Substitutions in a minibinder against DNA-3-methyladenine glycosylase II

A histidine sits in a loop just ahead of a largely nonpolar stretch of helix in the target, DNA-3-methyladenine glycosylase II from Parvularcula. All structures and binding outcomes described here come from computational prediction, and none has been measured.

Target sequence: MASILEETGPPRWRARPSGFPGLARIIVEQQLSVASANAILARVNEATDDLSPEGFLVLGEEGPRALGLSRPKIRYIRALAEQVTSGTFDFSDLGTLPEDEASAKLEALLGVGRWTAAVYLLFCEGRRDLWPKGDVALLAAHQMAGGSFGRADLKTFDSWAEEAYAPHRGTAAHILWGKIAFERGRAPL

Starting binder, 90 residues: MTYDEFEYLLFSLYISLNAFENNKEARKKAFKAFAKKLKKFSTDESQEELVSIVVKKVTELIEKYGDDINSKEFRKEFFSLFDEVEEMLQ

Modelled complex:
Amino acid sequence: MASILEETGPPRWRARPSGFPGLARIIVEQQLSVASANAILARVNEATDDLSPEGFLVLGEEGPRALGLSRPKIRYIRALAEQVTSGTFDFSDLGTLPEDEASAKLEALLGVGRWTAAVYLLFCEGRRDLWPKGDVALLAAHQMAGGSFGRADLKTFDSWAEEAYAPHRGTAAHILWGKIAFERGRAPL
Amino acid sequence: MTYDEFEYLLFSLYISLNAFENNKEARKKAFKAFAKKLKKFSTDESQEELVSIVVKKVTELIEKYGDDINSKEFRKEFFSLFDEVEEMLQ
């Protein structure tokens, strides 16, 4: 069993664009394998000028179906694009909010739950102290690092991690995601 | 070495120590890997001195707490190193 330190380098904070392109990408990634999500994103990015909100809206409701998006995800991303272009949602309003308030504001968006909000804040905005509950990959990475939580223990693991990793919960998540990506032959996040 | 690089190394060690709570040999290996990587990231004399200080402080903490490295007391002392290093890197 190799140590985390020998297998990955430092995470790149703010590895993804902020704003609509960042959040829309994460909505596309929901419940998909990395390979499946990347294939869809390649087509979507080409069709929409790298996930601009205006570009996505121009496709209409049926255009994104041809690119591989499910109807619920189309609803979520179109609703977000409409709010951004009309000014009823502004990503810049997140910037000074504490992690919980920023997460709550994102979670009020259609199709954005705790995991999606956390991933956005961790990768697109570089927030340091929040935990993406429900992520089985984080549990698997902790097991590979020597931990004893089994697959059935996800809720217990999340509760433990919320305490044990505060106030560095984002750092812990990035490290563990990097570990599992390395062990599965993927590029670091 | 930047603070983000240091934070990564120090927190990676913390995760390994917690995961190997019941395996002293694995904890020793994790610490050795940490020290080796920390030296790799240091590029000048002032950072070499910082590395020496951090390695000494972590050694003292591991010796002080032994197997009790998941306690709130260990965590508090271990996490204080992040603040100390941030000051030294300024």
């Amino acid at each position: 069993m190799a140590s985390i330190l020998e297998e990955t380098g430092p995470p790149r904070w703010r590895a993804r664009p902020s704003g609509f392109p960042g959040l829309a990408r994460i909505i596309v990634e929901q419940q998909l394998s990395v390979a499946s999500a990347n294939a869809i994103l390649a087509r979507v990015n080409e069709a929409t000028d790298d996930l601009s909100p205006e570009g996505f809206l121009v496709l209409g409701e049926e255009g994104p179906r041809a690119l591989g998006l499910s109807r619920p995800k189309i609803r979520y991303i179109r609703a977000l694009a409409e709010q951004v272009t009309s000014g009823t949602f502004d990503f810049s309003d997140l910037g000074t909010l504490p992690e919980d308030e920023a997460s709550a504001k994102l979670e009020a968006l259609l199709g954005v739950g705790r995991w999606t909000a956390a991933v956005y804040l961790l990768f697109c905005e570089g927030r340091r102290d929040l935990w993406p509950k429900g992520d089985v990959a984080l549990l698997a990475a902790h097991q590979m690092a020597g931990g004893s939580f089994g697959r059935a223990d996800l809720k217990t693991f999340d509760s433990w991690a919320e305490e044990a990793y505060a106030p560095h919960r984002g750092t812990a998540a990035h490290i563990l995601w990097g570990k599992i990506a390395f062990e599965r032959g993927r590029a670091p996040l | 070495m930047t603070y983000d690089e240091f934070e990564y190394l120090l927190f990676s060690l913390y995760i390994s120590l917690n995961a190997f709570e019941n395996n002293k040999e694995a904890r020793k290996k994790a610490f050795k890997a940490f020290a080796k990587k920390l030296k790799k990231f240091s590029t000048d004399e002032s950072q070499e001195e910082l590395v020496s200080i951090v390695v000494k402080k972590v050694t003292e903490l591991i010796e002080k707490y032994g197997d009790d490295i998941n306690s709130k007391e260990f965590r508090k002392e271990f996490f204080s190193l992040f603040d100390e290093v941030e000051e030294m890197l300024q």

The binder lays its first helix across the target's N-terminal segment and the region around that histidine, His168, with further contacts from its second and fourth helices. Each variant is built on and compared with the baseline, the best design up to that point.

p.Thr59Ser: predicted binding holds steady against the baseline. Position 59, in the binder's third helix, makes no lasting contact with the target as either residue, so the lost methyl group probably matters little. The baseline is unchanged.

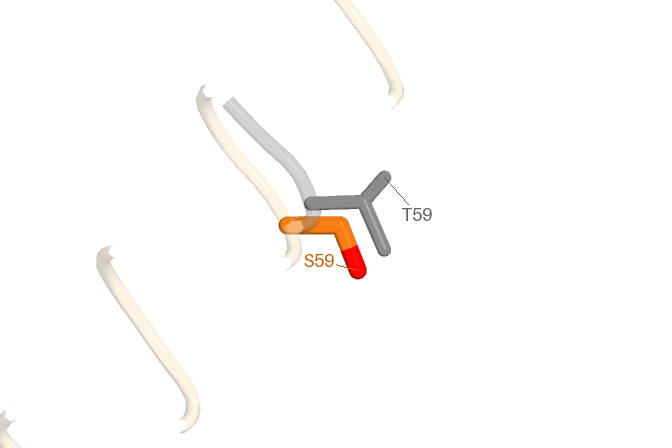
Close-up of p.Thr59Ser, with no target residue near enough to draw; close-ups show the old side chain in gray, the new in orange and target residues in blue. Here and below, any dashes link polar atoms that lie close in one sampled model; some don't hold up in repeat predictions, and the text doesn't count them.

With p.Tyr8Asn/p.Ile15Tyr, the binder is predicted to bind far less readily, and the pair is dropped. In the first helix, Tyr8 hydrogen-bonds to target Thr8 and lies along the loop from Thr8 to Pro11, while Ile15 nestles among target Tyr165, Ala172, Ile175 and Leu176. The variant cannot be placed reliably on the target. Shrinking one side chain and crowding the other's site could each be responsible.

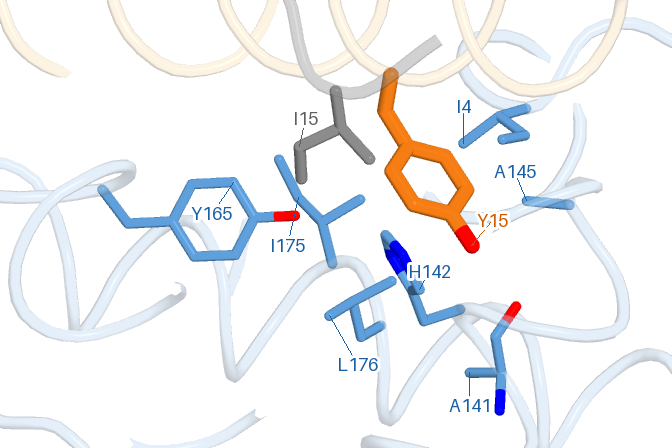
The p.Ile15Tyr substitution with target Tyr165, Ile175, Leu176 and neighbors.

If the binder takes on p.Phe79Leu, its engagement with the target is expected to improve. Phe79, in the fourth helix, rests against target Pro167 and His168, whereas leucine only grazes Ala166 and His168. Binder Glu7 now leans on His168, and binder Phe11 leaves target Thr171. The smaller side chain may give the histidine room to settle against the first helix. This variant becomes the baseline.

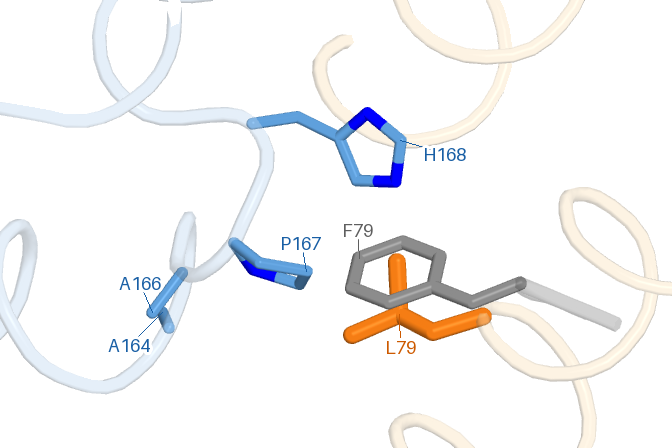
The p.Phe79Leu substitution with target Ala164, Ala166, Pro167 and His168.

Introduced into the baseline, p.Leu79Phe/p.Met88Lys loosens modelled binding. The restored ring returns to target Pro167 and His168, and binder Glu7 no longer leans on the histidine. Position 88, also in the fourth helix, stays clear of the target as either residue. Reversal of the earlier gain is the likely explanation, and the pair is not kept.

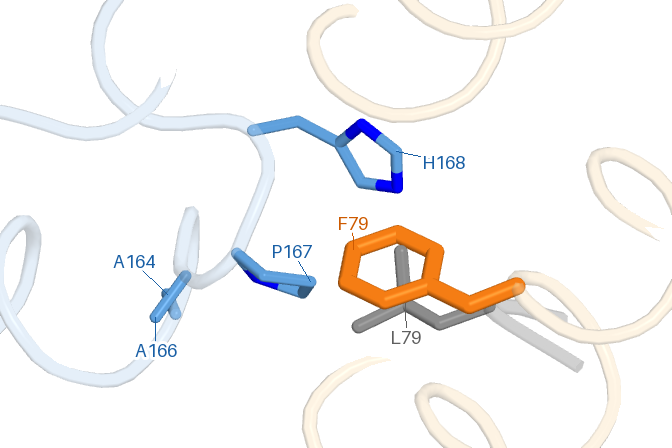
The p.Leu79Phe substitution with target Ala164, Ala166, Pro167 and His168.

The p.Phe11Ile/p.Met88Lys variant appears, in the prediction, to bind far more strongly than the baseline. In the first helix, Phe11 touches target Tyr165, His168, Ala172 and Ile175; isoleucine keeps the last three and exchanges Tyr165 for Thr171. A compact, branched side chain may sit closer to this target helix than a ring can. Lys88 again makes no contact, which points toward position 11, although neither substitution is tested alone. Both enter the baseline.

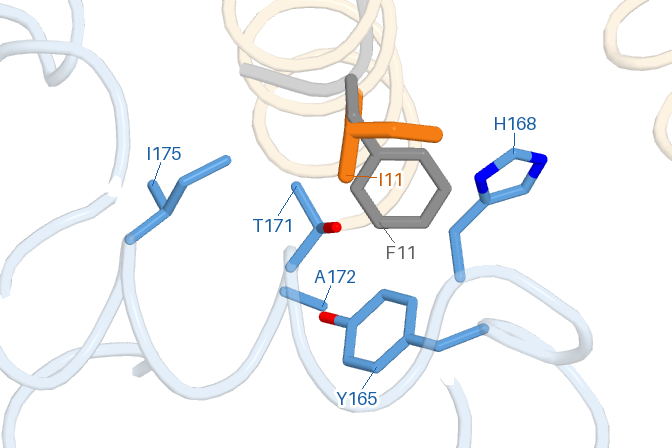
The p.Phe11Ile substitution with target Tyr165, His168, Thr171, Ala172 and Ile175.

p.Ser12Ile/p.Asn70Tyr: predicted binding deteriorates sharply. Ser12, in the first helix, touches target Leu5, and isoleucine also reaches Ile4 and Ile175. In a binder loop, Tyr70 rests on target Trp160, which asparagine only brushed. Despite these additions and a new salt bridge from binder Lys37 to target Glu6, binder Tyr8, Ile15 and Phe20 each lose a contact. The extra bulk at either position may unseat the first helix. The baseline stands.

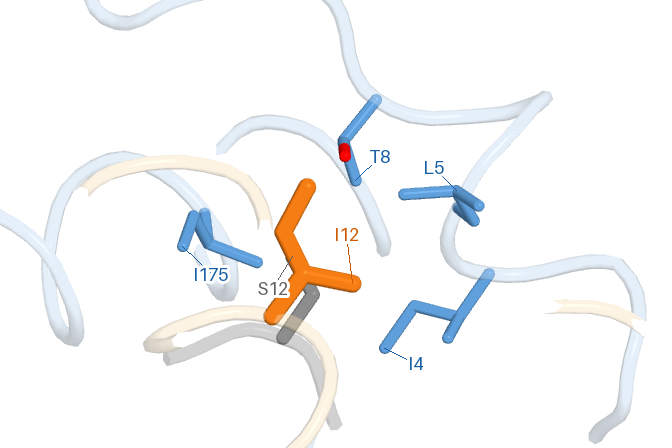
The p.Ser12Ile substitution with target Ile4, Leu5, Thr8 and Ile175.

Carrying p.Glu7Tyr, the binder is predicted to bind much less readily. Glu7, in the first helix, forms a salt bridge with target Arg128 and hydrogen bonds with His168 and Thr171. Tyrosine keeps the hydrogen bonds but can only lie against the arginine, and binder Tyr8, Ile11 and Ile15 each shed a nonpolar contact. Lost charge and added bulk plausibly both count against it. Glu7 stays.

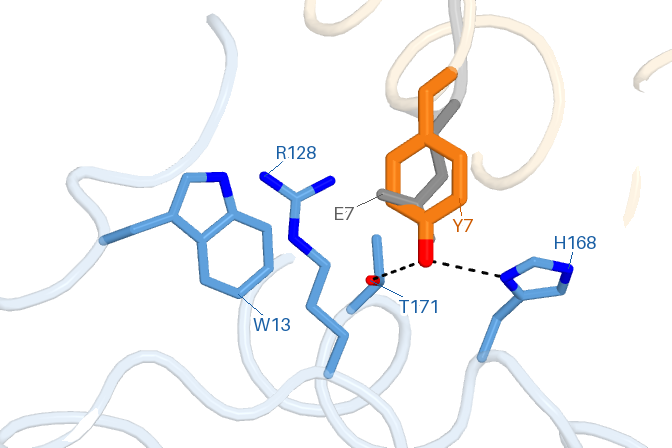
The p.Glu7Tyr substitution with target Trp13, Arg128, His168 and Thr171.

If the binder acquires p.Phe82Trp, its modelled engagement is impaired. Both rings reach from the fourth helix to target His168, so the contacts do not explain the decline. The larger indole gains no new partner, and Phe82 is retained.

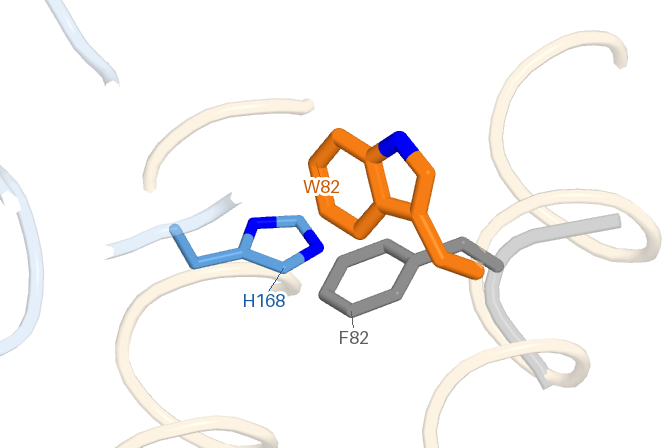
The p.Phe82Trp substitution with target His168.

Built into the baseline, p.Ile11Val/p.Lys37Met weakens predicted binding. Valine meets the same target residues as Ile11 but, being a carbon smaller, may fill the space less well. In the second helix, Met37 touches target Ala2 and Leu5 but cannot make the hydrogen bond that Lys37 donates to the Leu5 backbone. Binder Tyr8 also loses its hydrogen bond to the backbone of target Thr8. Either substitution could be the cause, and neither is kept.

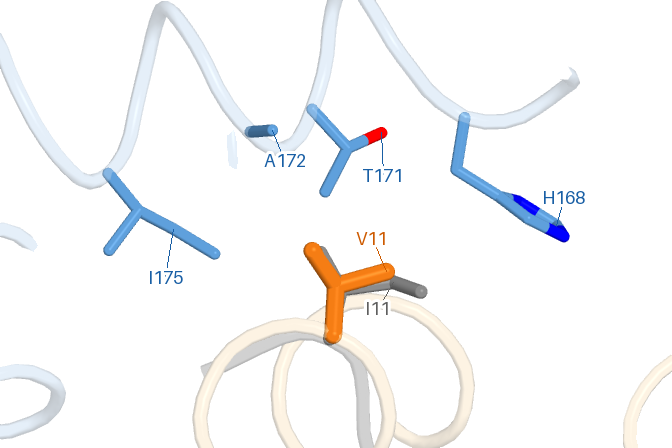
The p.Ile11Val substitution with target His168, Thr171, Ala172 and Ile175.

The p.Ile15Leu variant seems, as modelled, to bind less strongly than the baseline. Leucine still meets target Tyr165, Ala172, Ile175 and Leu176 but misses Ile4. Because the two side chains are isomers, the position of the branch probably determines how well this nonpolar hollow is filled. Ile15 remains.

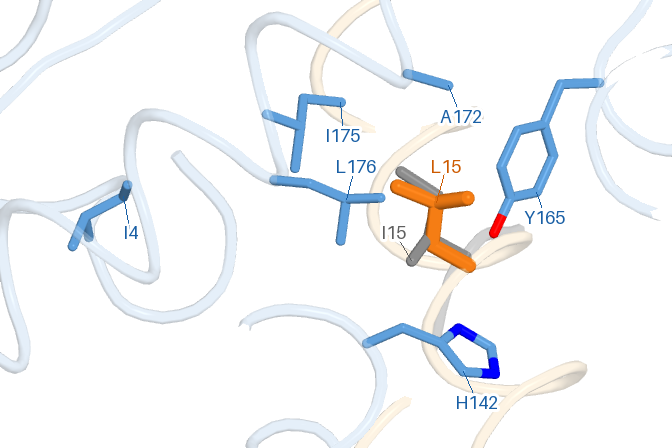
The p.Ile15Leu substitution with target Ile4, Tyr165, Ile175, Leu176 and neighbors.

p.Ile15Asn: predicted binding falls far below the baseline. Asparagine hydrogen-bonds to target Tyr165 but gives up Ile4, Ala172, Ile175 and Leu176, and binder Tyr8 slips off target Leu5 and Pro11. The new bond evidently does not repay the loss of so much hydrophobic contact, and the variant is dropped.

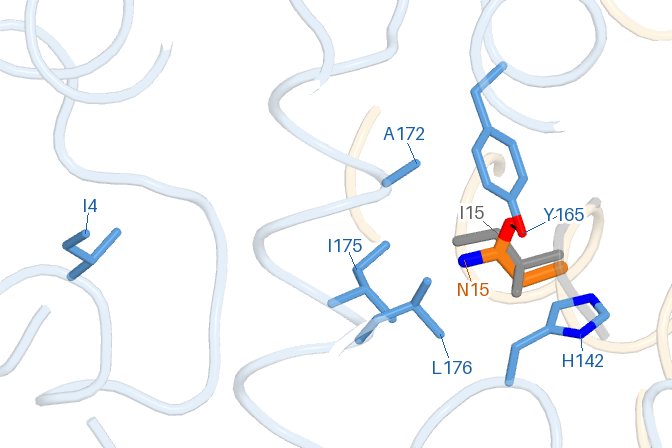
The p.Ile15Asn substitution with target Ile4, Tyr165, Ile175, Leu176 and neighbors.

Given p.Leu9Ile/p.Asn70Ile, the binder is predicted to bind about as before. In the first helix, Ile9 sits more firmly against target Leu5 than leucine does, while Ile70 loses the asparagine's faint contact with target Trp160. Both positions appear peripheral, although opposing effects could cancel. The baseline is unchanged.

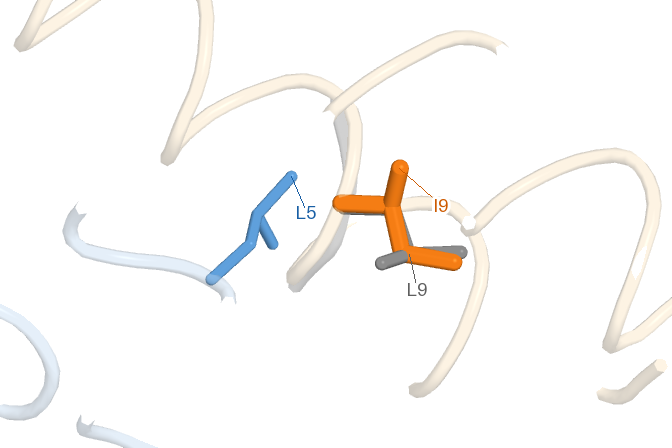
The p.Leu9Ile substitution with target Leu5.

If the binder takes on p.Phe20Asn/p.Ala26Tyr, its engagement is expected to be enhanced. In the loop after the first helix, Phe20 lies against target Ala145 and Gly146; asparagine instead hydrogen-bonds to the Ala145 backbone. Binder Ala19 gains a backbone hydrogen bond with target Gly147. In the second helix, Tyr26 reaches target Met1, whereas alanine had no partner. An amide suits the exposed backbone and a ring suits methionine, so either may contribute. The pair joins the baseline.

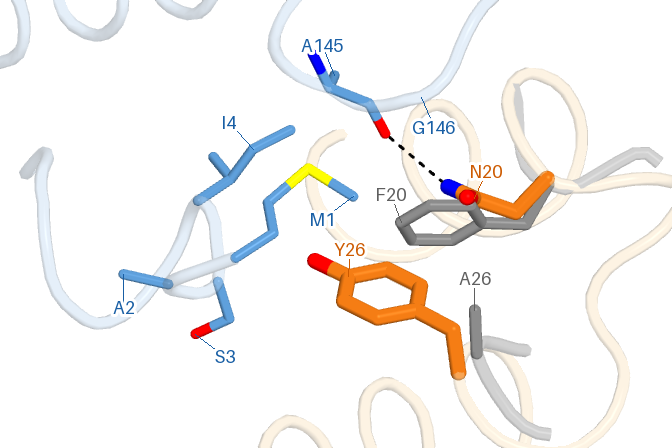
The p.Phe20Asn/p.Ala26Tyr substitutions with target Met1 to Ile4, Ala145 and Gly146.

Placed in the baseline, p.Glu7Gln/p.Phe82Gly loosens predicted binding. Glutamine keeps the hydrogen bond to target His168 but loses Thr171, and it is uncharged. Glu7 has no steady salt bridge in this baseline, though its charge may still help near target Arg128. Glycine removes the ring that meets His168 and tends to destabilize helices. The effects cannot be separated, and both substitutions are discarded.

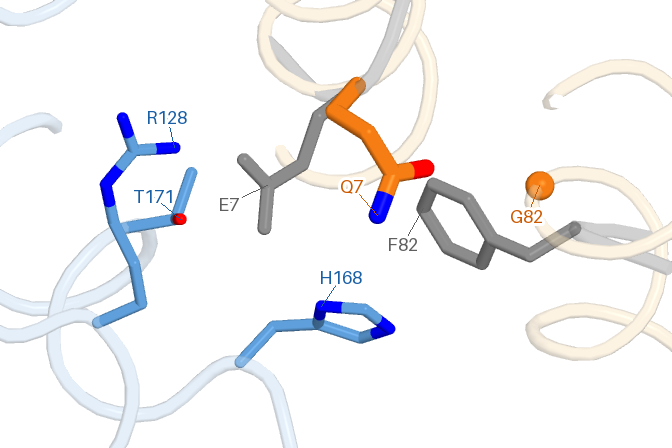
The p.Glu7Gln/p.Phe82Gly substitutions with target Arg128, His168 and Thr171.

The p.Tyr14Phe variant appears to bind about as strongly as the baseline in the prediction. Without its hydroxyl, this first-helix residue loses its contact with target Ala164, including a hydrogen bond to the backbone, but stays against Tyr165. That bond therefore seems to add little. Tyr14 stays in the baseline.

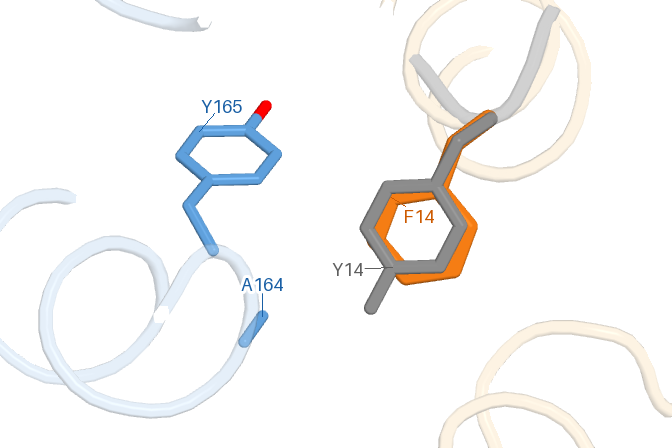
The p.Tyr14Phe substitution with target Ala164 and Tyr165.

p.Asn18Pro/p.Phe82Met: modelled binding deteriorates. Asn18, late in the first helix, touches target Trp160, whereas proline has no partner and neighboring Ala19 loses target His142 and Ala145. Met82 only skims target His168. A distorted helix end, poorer cover for the histidine, or both may be responsible. The pair is not carried forward.

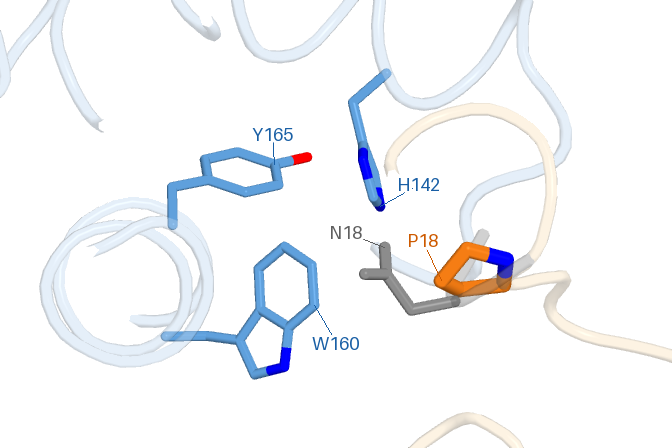
The p.Asn18Pro substitution with target His142, Trp160 and Tyr165.

With p.Tyr8Glu/p.Asn20Asp, the binder is expected to bind far less readily. Tyr8 spans target Leu5, the Thr8 to Pro11 loop and Ile175, hydrogen-bonding to Thr8 and Gly9. Glutamate makes only glancing contact with Pro10, Thr171 and Ile175. Asp20 lacks the side-chain donor of asparagine and loses the bond to the target Ala145 backbone. More contact is lost at position 8, but either charge may be unwelcome. The baseline stands.

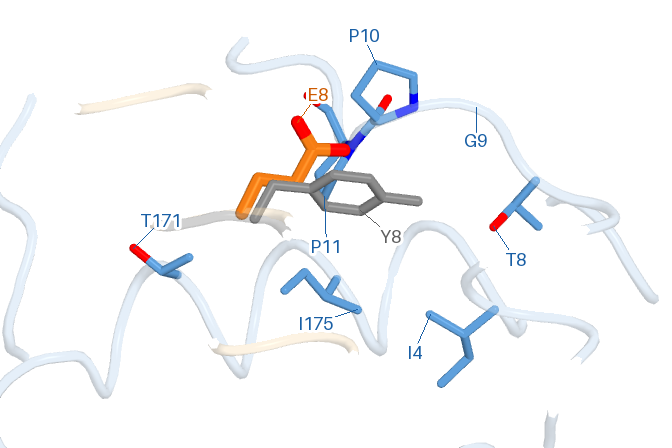
The p.Tyr8Glu substitution with target Ile4, Thr8 to Pro11, Thr171 and Ile175.

If the binder acquires p.Ala19Pro, its predicted engagement is impaired. At the end of the first helix, Ala19 tucks against target His142, Ala145 and Gly146 and shares a backbone hydrogen bond with Gly147. Proline loses all of these and meets Trp160 instead. Its rigid ring and missing amide hydrogen probably reshape the helix end. Ala19 is retained.

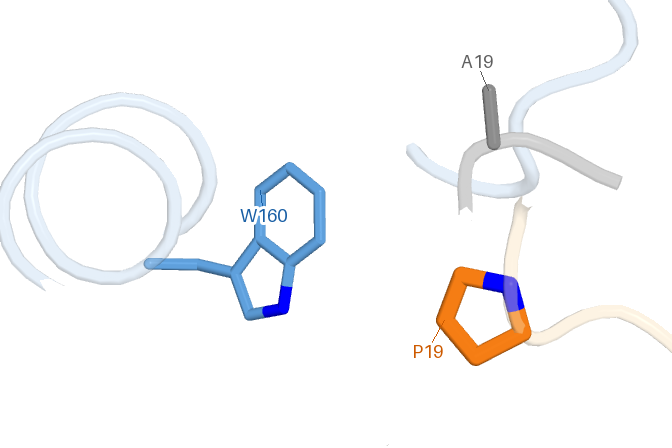
The p.Ala19Pro substitution with target Trp160, the old binder overlaid on the new pose.

The best design overall is p.Phe11Ile/p.Phe20Asn/p.Ala26Tyr/p.Phe79Leu/p.Met88Lys. It is predicted to bind far better than the starting binder, and its interface is modelled with confidence.

Final binder sequence: MTYDEFEYLLISLYISLNANENNKEYRKKAFKAFAKKLKKFSTDESQEELVSIVVKKVTELIEKYGDDINSKEFRKEFLSLFDEVEEKLQ

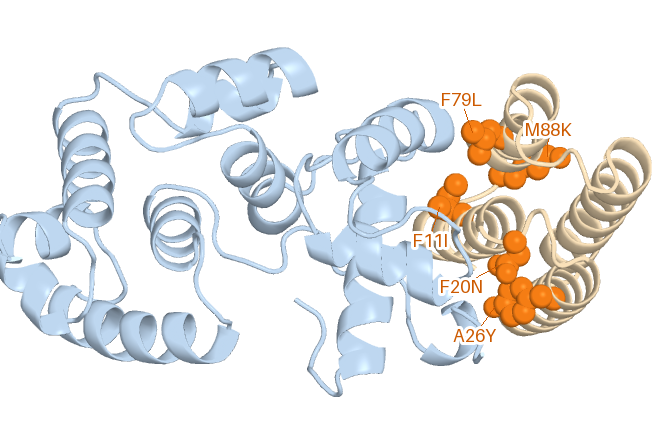
The final complex, with the target in pale blue, the binder in pale orange and side chains that differ from the start as orange spheres.

For this target, the predictions favor a first helix that presents closely fitting nonpolar side chains to the surface formed by target Tyr165, Ala172, Ile175 and Leu176. Isoleucine is preferred at binder position 15 over leucine and especially asparagine, and it features in the best designs at position 11. Around this core, the predictions favor Tyr8 along the target's N-terminal loop, an acidic Glu7 near target Arg128, His168 and Thr171, and a small Ala19 against the target's Ala145 to Gly147 turn. Beside target His168, leucine is favored over phenylalanine at binder position 79, and phenylalanine over tryptophan at 82.

Support for the binder's Asn20 and Lys37 as hydrogen-bond donors to the target backbone, Tyr26 against target Met1 and a small Ser12 comes only from paired substitutions. Binder Asp4 and Lys72 form modelled salt bridges with target Arg128 and Glu163 but are never varied. The Tyr14 hydroxyl appears dispensable, and binder position 59 tolerates a conservative change. The predictions argue against polar residues in the nonpolar core, proline at the end of the first helix, loss of the ring at binder position 8 or the charge at 7, and extra bulk around target His168.